# A helical minibinder against the sheet of a YceI-like protein

The site on this target, a lipid/polyisoprenoid-binding YceI-like domain-containing protein from Bacteroidota, consists mostly of β-strands in which nonpolar residues lie among polar and charged ones. A binder to such a surface has to bury nonpolar groups while leaving their polar neighbours either water or a new hydrogen-bonding partner.

Target sequence: MPPYKFFFISCLLLCNIVSAQHIYEAGDGLVSFHSSAPHELIRASSGQLNCAIDVQKKQFAFRIDMRSFMGFNSPLQREHFNENYMESERYPEATFTGKIIEDNDLTRDGEYEVRAKGKMYIHGIAQERIIKAHVSTKNGKMSISAAFMVSLADHDIKIPRVVYDKLAPDISVTVKADLKPGK

Starting minibinder, 69 residues: MARELTDEEEIEILQALLIARSNRGPDGRPFTVEELAGSDYPAARVARSILRRFGPEYEEYARRRRRRR

Backbone model:
């Protein structure tokens, strides 16, 4: 019985681990938002959007830490955003998870218009959304962009009426990220 | 034996992987789902739920994701 057969088989198996899955990912996606409310303009951005897309299964997950948003008009506005409006200690993150409707092969170089259907979780409340996104794949890099509105009422986000004298405003959101295959 | 997962179940696993990767352990490296599940971080509950509900199926999913080199 040659013990060398088992040793060589083990070495060959280790040497044959080569490729990553078709998961495209980023940890530095950009999310920007602004309110168009007449009394107070709230705007911020974060460069810490975490992104994952499984291009074979057409599944995605996006996550951002609410405390990563910067660029408010003042430190007090940022404090109000986190403490009073979003309650970021209790609800530290927003997520969007689901599937891409179209069956395009997003790994091929090209430009694609897709619809991302999923659950958008903000302030502890999930809402079903379909978000149109542009996808540009070139040389193994996938750039995504999207723009959409978020209703404060849909996520039970309360801003004092003295700040907004009409209906609760919608928030304009833009997303941009450059994803690459994971390891 | 691992069963076939629905799309919704696979998305739950993908979300857990993203959550784990978004947290840093004591060594500054991103958690695996298993490491997060064993931690005292608030998000550990999500990781433990995935491992409990999907045991063999999670292992197959994670193996597929890592791929041999």
């Amino acid at each position: 019985m040659p013990p060398y057969k088992f040793f060589f088989i083990s070495c060959l198996l280790l040497c044959n681990i080569v490729s990553a899955q078709h998961i495209y990912e980023a940890g530095d996606g950009l999310v920007s938002f602004h309110s168009s409310a007449p009394h107070e303009l709230i705007r911020a951005s974060s460069g810490q959007l975490n992104c994952a897309i499984d291009v074979q299964k057409k599944q995605f997950a996006f996550r951002i830490d609410m405390r990563s948003f910067m660029g408010f008009n003042s430190p007090l506005q940022r404090e109000h955003f986190n403490e009073n409006y979003m309650e970021s200690e209790r609800y530290p993150e927003a997520t969007f998870t689901g599937k891409i409707i179209e069956d395009n092969d997003l790994t091929r170089d090209g430009e694609y218009e897709v619809r991302a259907k999923g659950k958008m979780y903000i302030h502890g409340i999930a809402q079903e959304r379909i978000i149109k996104a542009h996808v540009s794949t070139k040389n193994g890099k996938m750039s995504i962009s999207a723009a959409f509105m978020v209703s404060l009422a849909d996520h039970d986000i309360k801003i004092p009426r003295v700040v907004y004298d009409k209906l609760a405003p919608d928030i304009s959101v833009t997303v941009k990220a450059d994803l690459k295959p994971g390891k | 034996m691992a069963r076939e997962l629905t799309d919704e179940e696979e998305i739950e696993i993908l979300q857990a992987l993203l959550i784990a990767r978004s947290n840093r352990g004591p060594d500054g490296r991103p958690f695996t789902v298993e490491e997060l599940a064993g931690s005292d971080y608030p998000a550990a509950r999500v990781a433990r739920s995935i491992l409990r509900r999907f045991g063999p199926e999670y292992e197959e999913y994670a193996r597929r994701r890592r791929r041999r080199r």

All structures and effects were computed rather than measured, with each outcome drawn from a comparison of predicted interfaces. Each design was made from the baseline, the best design up to that point. The first baseline was the starting sequence, which could not be placed reliably on the target.

## Helix 1 and the target strands

Ile13→Arg, in binder helix 1, ranked worse than the start. Neither sequence had a dependable binding mode, so contacts could not explain the difference.

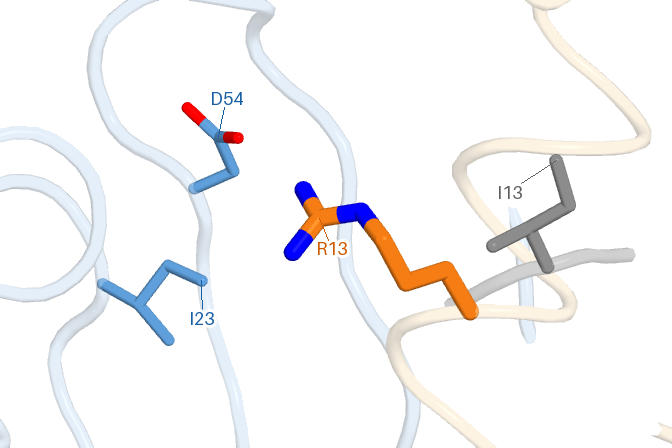
Ile13→Arg with target Ile23 and Asp54, showing the old side chain in gray, the new one in orange and target residues in blue. Only one of the repeated predictions is pictured each time, with dashes for its possible hydrogen bonds; the text goes by what most predictions agree on, which may be fewer bonds.

Glu10→Ser + Leu18→Val made predicted binding far stronger and became the baseline. Helix 1 now had a defined position: Ser10 lay against target Lys57 and hydrogen-bonded to Gln59, while Val18 settled onto target Asn50, Cys51, Ala52 and Ala61. A compact valine may have let the helix approach these alanines closely, although this design did not separate the two mutations.

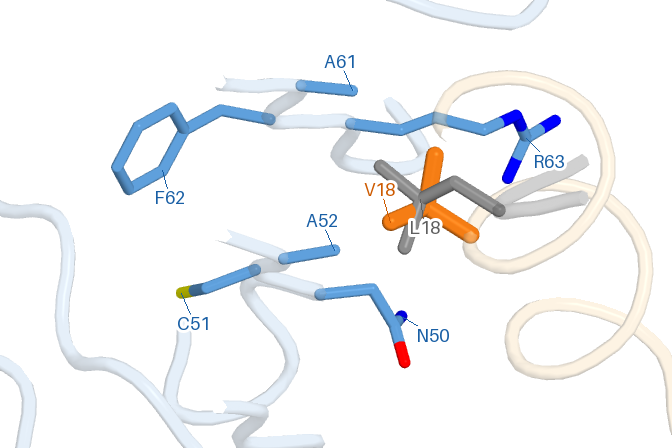
Leu18→Val with target Asn50, Cys51, Ala52, Ala61, Phe62 and Arg63.

Leu14→Val + Arg21→His + Tyr61→Leu was predicted to be very damaging. In the baseline, Leu14 covered target Ile23, Ala52, Gln59, Phe60 and Ala61, Arg21 formed a salt bridge with target Glu25, and Tyr61 reached target Ile23 from helix 3. With all three shortened, no reliable complex emerged, and the blame could not be apportioned.

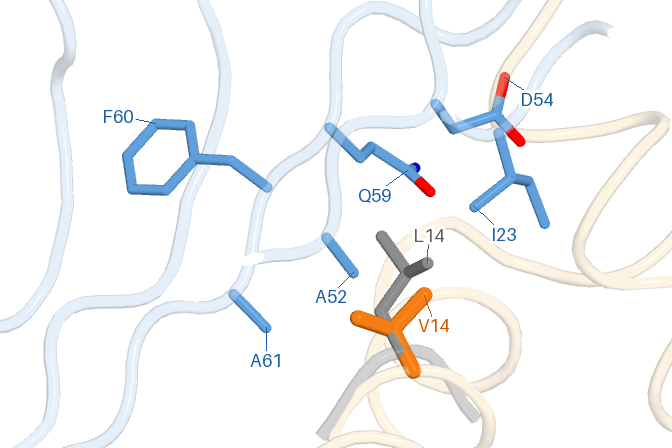
Leu14→Val, overlaid on the baseline pose, with target Ile23, Ala52, Gln59, Phe60 and Ala61.

Ile19→Val was predicted to be neutral and was not kept. Isoleucine had rested against target Arg63, which valine only grazed, suggesting that this contact contributed little.

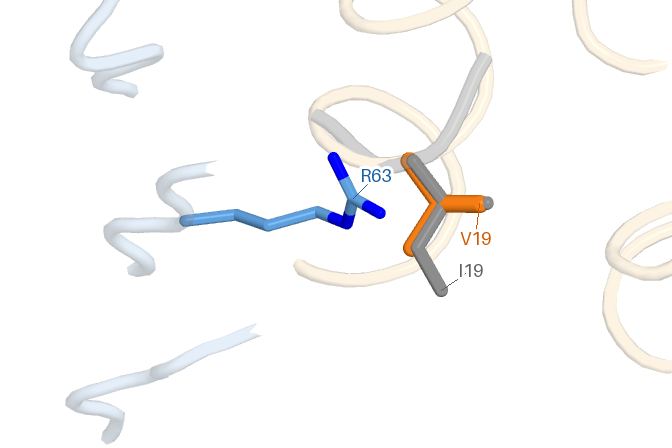
Ile19→Val with target Arg63.

## The middle of helix 1 and the binder's C-terminal end

Arg21→Leu + Arg64→Ala + Arg68→Asn was predicted to be tolerated, ranking about level with the baseline without replacing it. Leu21 traded the salt bridge for packing against target Glu25 and Asn50. Ala64 only brushed target Ala20, where arginine had packed, and position 68 moved from target Lys183 to a hydrogen bond with the Gly182 backbone. Binder Tyr61 also gained a hydrogen bond to target Asp54, so gains may have offset losses.

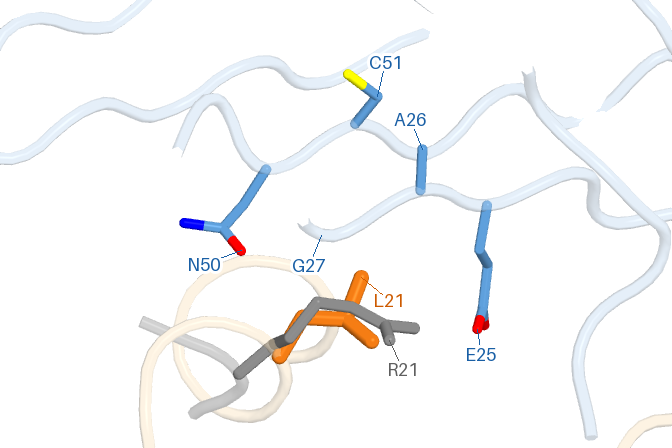
Arg21→Leu with target Glu25, Ala26, Gly27, Asn50 and Cys51.

With Val18→Tyr + Arg68→Trp, the design ranked far worse. The binder sat differently: Tyr18 lay on target Ala61, Arg63, Thr95 and Thr97, while position 68 left target Lys183 for Ala52, Asp54 and Gln59. Tyrosine was probably too large for the valine's place, though tryptophan may also have driven the rearrangement.

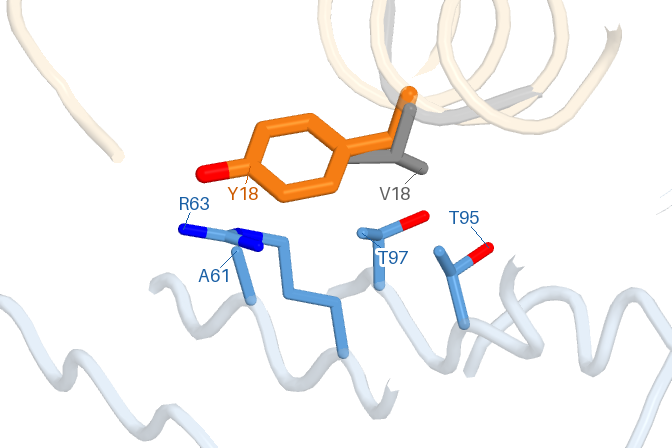
Val18→Tyr, with the old binder overlaid on the new pose, beside target Ala61, Arg63, Thr95 and Thr97.

Gln15→Tyr + Val18→Thr gave weaker predicted binding. Position 15 left target Thr97 for Arg63 and a hydrogen bond to Glu93. Thr18 hydrogen-bonded to target Arg63 but lacked valine's packing on Cys51 and Ala52, and binder Ser10 and Ser22 lost their hydrogen bonds to target Gln59 and Asn50. Threonine is close to valine in size, so the cost of burying its hydroxyl is one possible explanation.

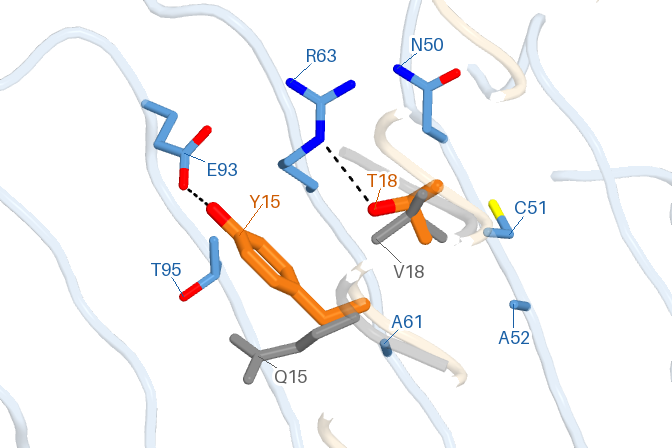
Val18→Thr and Gln15→Tyr with target Asn50, Ala52, Ala61, Arg63 and Glu93.

## The surface around target Ile23 and Gln59

Leu14→Phe + Tyr61→Phe + Arg65→Ala was predicted to be highly deleterious. The binder could no longer be placed with confidence. A rigid ring may have fitted poorly where Leu14 had met the strands, but the design also removed the hydroxyl of binder Tyr61 and the salt bridge from Arg65 to target Glu25.

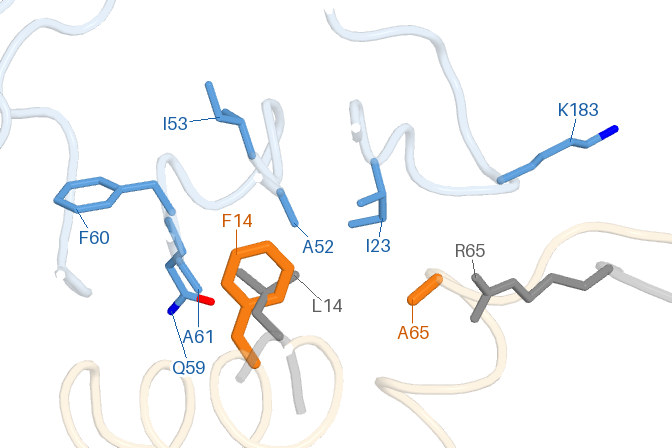
Leu14→Phe and Arg65→Ala with target Ile23, Ala52, Gln59, Phe60, Ala61 and Lys183.

Leu17→Ile was predicted to be beneficial and was carried forward. Leucine had made no persistent contact, whereas isoleucine lightly touched target Ile23, Glu25 and Ala52. Binder Leu14 also reached target Asp54, and Arg21 gained a hydrogen bond to the backbone of target Ala26. The benefit may have come from a subtle reseating of the helix.

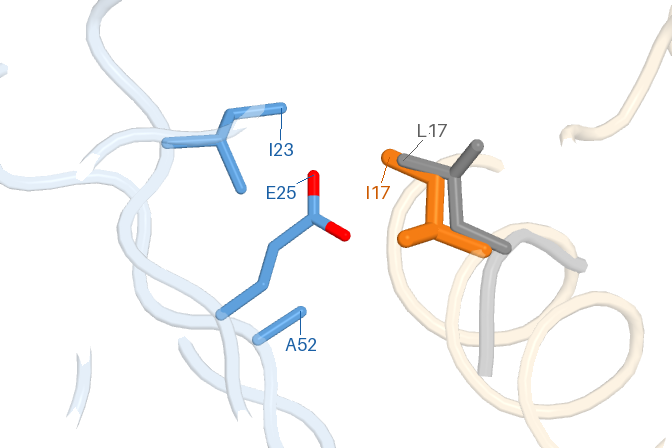
Leu17→Ile with target Ile23, Glu25 and Ala52.

Leu14→Tyr + Glu60→Phe ranked far below this new baseline. No dependable binding mode remained. Binder Glu60 had not engaged the target consistently, while Leu14 had packed against target Ile23, Asp54, Gln59 and Phe60, making the bulky tyrosine the likelier cause.

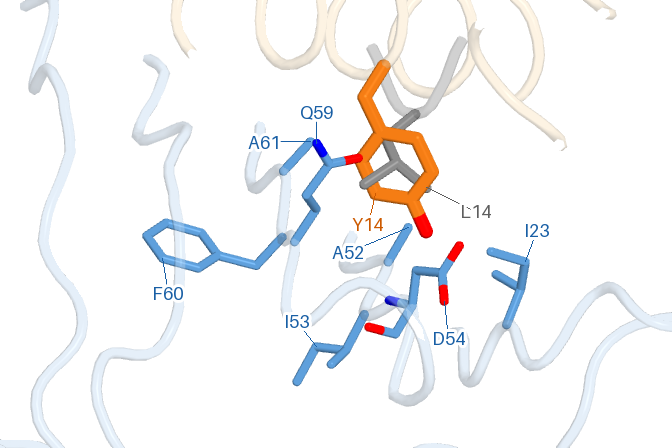
Leu14→Tyr with target Ile23, Ala52, Asp54, Gln59 and Phe60.

For Leu14→His + Arg66→Asn, predicted binding was far weaker. The placement again became uncertain. Since binder Arg66 had no regular partner on the target, suspicion fell on histidine, a polar ring in place of a well-packed aliphatic side chain.

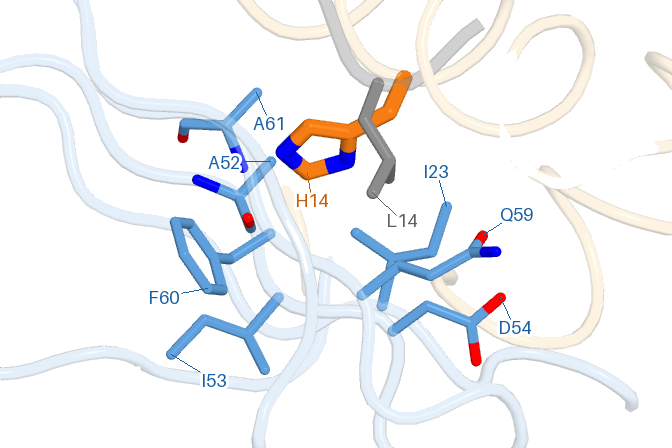
Leu14→His, overlaid on the baseline pose, with target Ile23, Ala52, Asp54, Gln59 and Phe60.

Ile11→Met + Leu14→Phe + Arg64→Ser was predicted to be very harmful and yielded no reliable complex. Besides Leu14, it replaced Ile11, which had lain on target Gln59, Thr97 and Gly98, and Arg64, which had met target Ala20. Smaller, aromatic and polar replacements for Leu14 had now all accompanied loss of a defined pose. That suggested a need for leucine's shape, although none was tested alone.

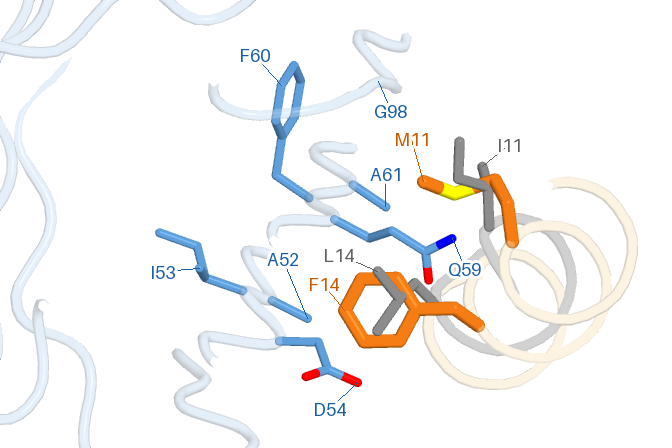
Leu14→Phe and Ile11→Met with target Ala52, Asp54, Gln59, Phe60 and Gly98.

## Helices 3 and 1 across the sheet

Ala62→Gln + Arg65→Leu, both in helix 3, ranked worse. Neither original residue held a lasting contact in this baseline. Gln62 made none either, and Leu65 only skimmed target Ile23, Glu25, Gly182 and Lys183. Binder Leu14 lost target Ile23 and Asp54, and Arg21 lost its bond to target Ala26, hinting at an indirect effect on helix 1.

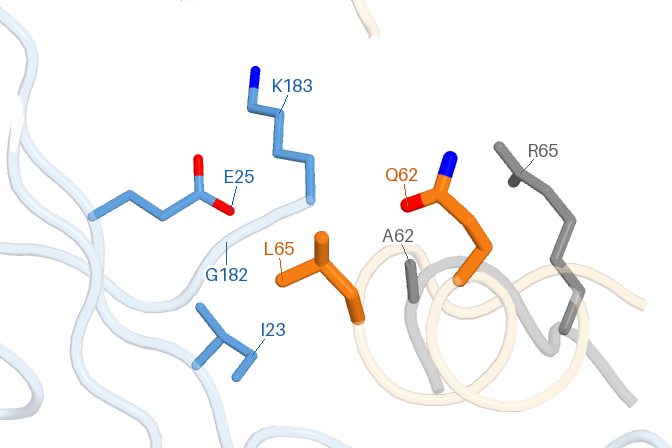
Arg65→Leu and Ala62→Gln, with the old binder overlaid on the new pose, beside target Ile23, Glu25, Gly182 and Lys183.

Val18→Leu, a return to the starting residue, made predicted binding far weaker. Leucine touched everything valine had, target Asn50, Cys51, Ala52, Ala61 and Arg63, and added Phe62. However, binder Leu14 lost target Asp54, and the bond from Arg21 to target Ala26 disappeared. The longer side chain probably propped the helix away from the sheet. This single mutation supported valine's part in the earlier gain alongside Ser10.

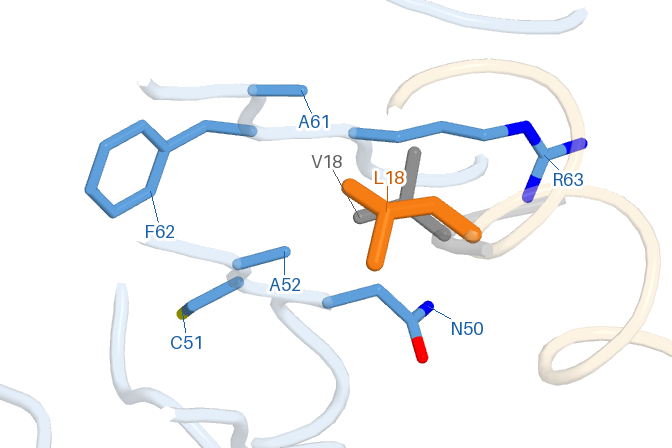
Val18→Leu with target Asn50, Cys51, Ala52, Ala61, Phe62 and Arg63.

Ile13→Arg, tried again on this baseline, was predicted to be strongly damaging. Isoleucine had made no stable contact, and arginine formed a salt bridge with target Asp54. The binder shifted, however, and its Ile11 came off target Thr97 and Gly98. The new charge pair apparently did not repay the disturbed packing.

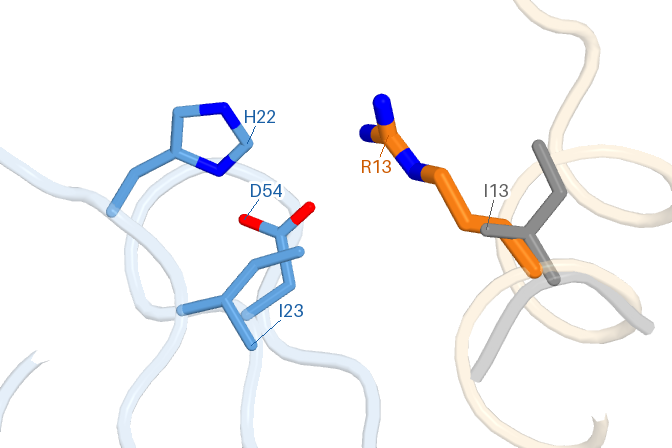
Ile13→Arg with target His22, Ile23 and Asp54.

Ala62→Gln alone was predicted to be deleterious. Neither residue engaged the target consistently, yet binder Leu14 again lost target Ile23 and Asp54, and Arg21 stopped packing against target Glu25. Glutamine may have altered how the binder's helices fitted together, and it could account for the earlier decline when paired with Leu65.

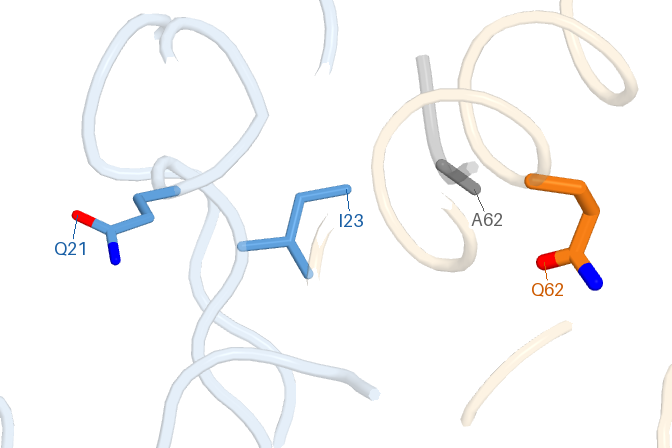
Ala62→Gln with target Gln21 and Ile23.

Gln15→Leu + Ile50→Val + Arg65→Tyr was predicted to be highly advantageous and became the baseline. Where glutamine had met only target Thr97, Leu15 also covered Ala61 and Thr95, whose methyl groups suit a nonpolar partner. Tyr65, replacing an unengaged arginine, packed against target Ile23 and Glu25 and hydrogen-bonded to the latter. Binder position 50 had no lasting contact before or after. The pose shifted, with Leu14 moving from target Ile23 and Asp54 onto Ala52 and Ala61. Leu15 and Tyr65 were both plausible contributors, but no mutation was isolated.

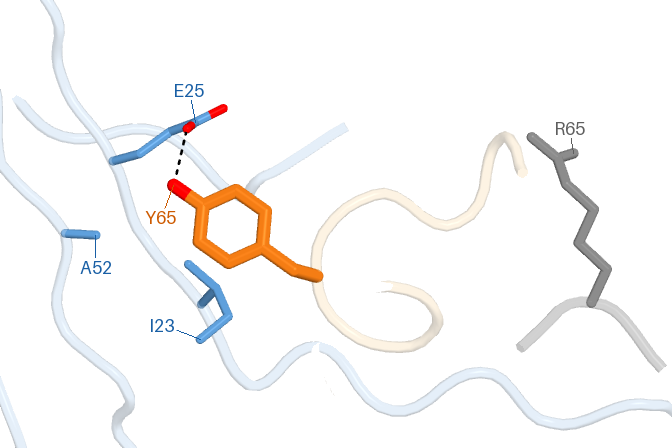
Arg65→Tyr, with the old binder overlaid on the new pose, beside target Ile23, Glu25 and Ala52.

## The whole interface

That design was the best overall, ranking far above the start with a confidently predicted interface. It carried Glu10→Ser + Gln15→Leu + Leu17→Ile + Leu18→Val + Ile50→Val + Arg65→Tyr.

Its sequence: MARELTDEESIEILLAIVIARSNRGPDGRPFTVEELAGSDYPAARVARSVLRRFGPEYEEYARRYRRRR

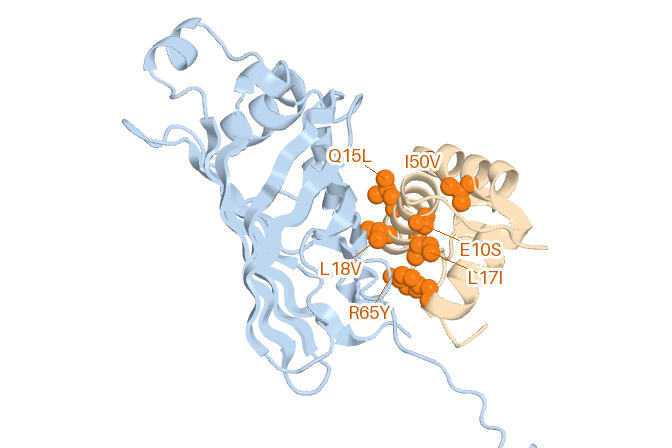
The final complex, with the target pale blue, the binder pale orange and side chains that differ from the start as orange spheres.

The predictions favored an aliphatic face on helix 1, formed by Ile11, Leu14, Leu15 and Val18, over target Ala52, Gln59, Ala61 and Thr97. The clearest evidence supported a compact valine at 18 and isoleucine at the neighbouring 17. The preference for leucine at 14 and 15 rested on combined mutations.

Around this face, the best model placed polar partners. Binder Asp7 and Ser10 hydrogen-bonded to target Gln59, Asp7 also paired with target Lys99, and Ser22 bonded to target Asn50. Arg21 paired with target Glu25, though it had appeared replaceable. From helix 3, Tyr61 and Tyr65 both packed against target Ile23 and hydrogen-bonded to Asp54 and Glu25, respectively.

The predictions disfavored designs that replaced binder Leu14, put a larger or polar residue at 18, or introduced arginine at 13 or glutamine at 62. They favored a close fit of helix 1 to the sheet over extra hydrogen bonds or salt bridges gained at its expense.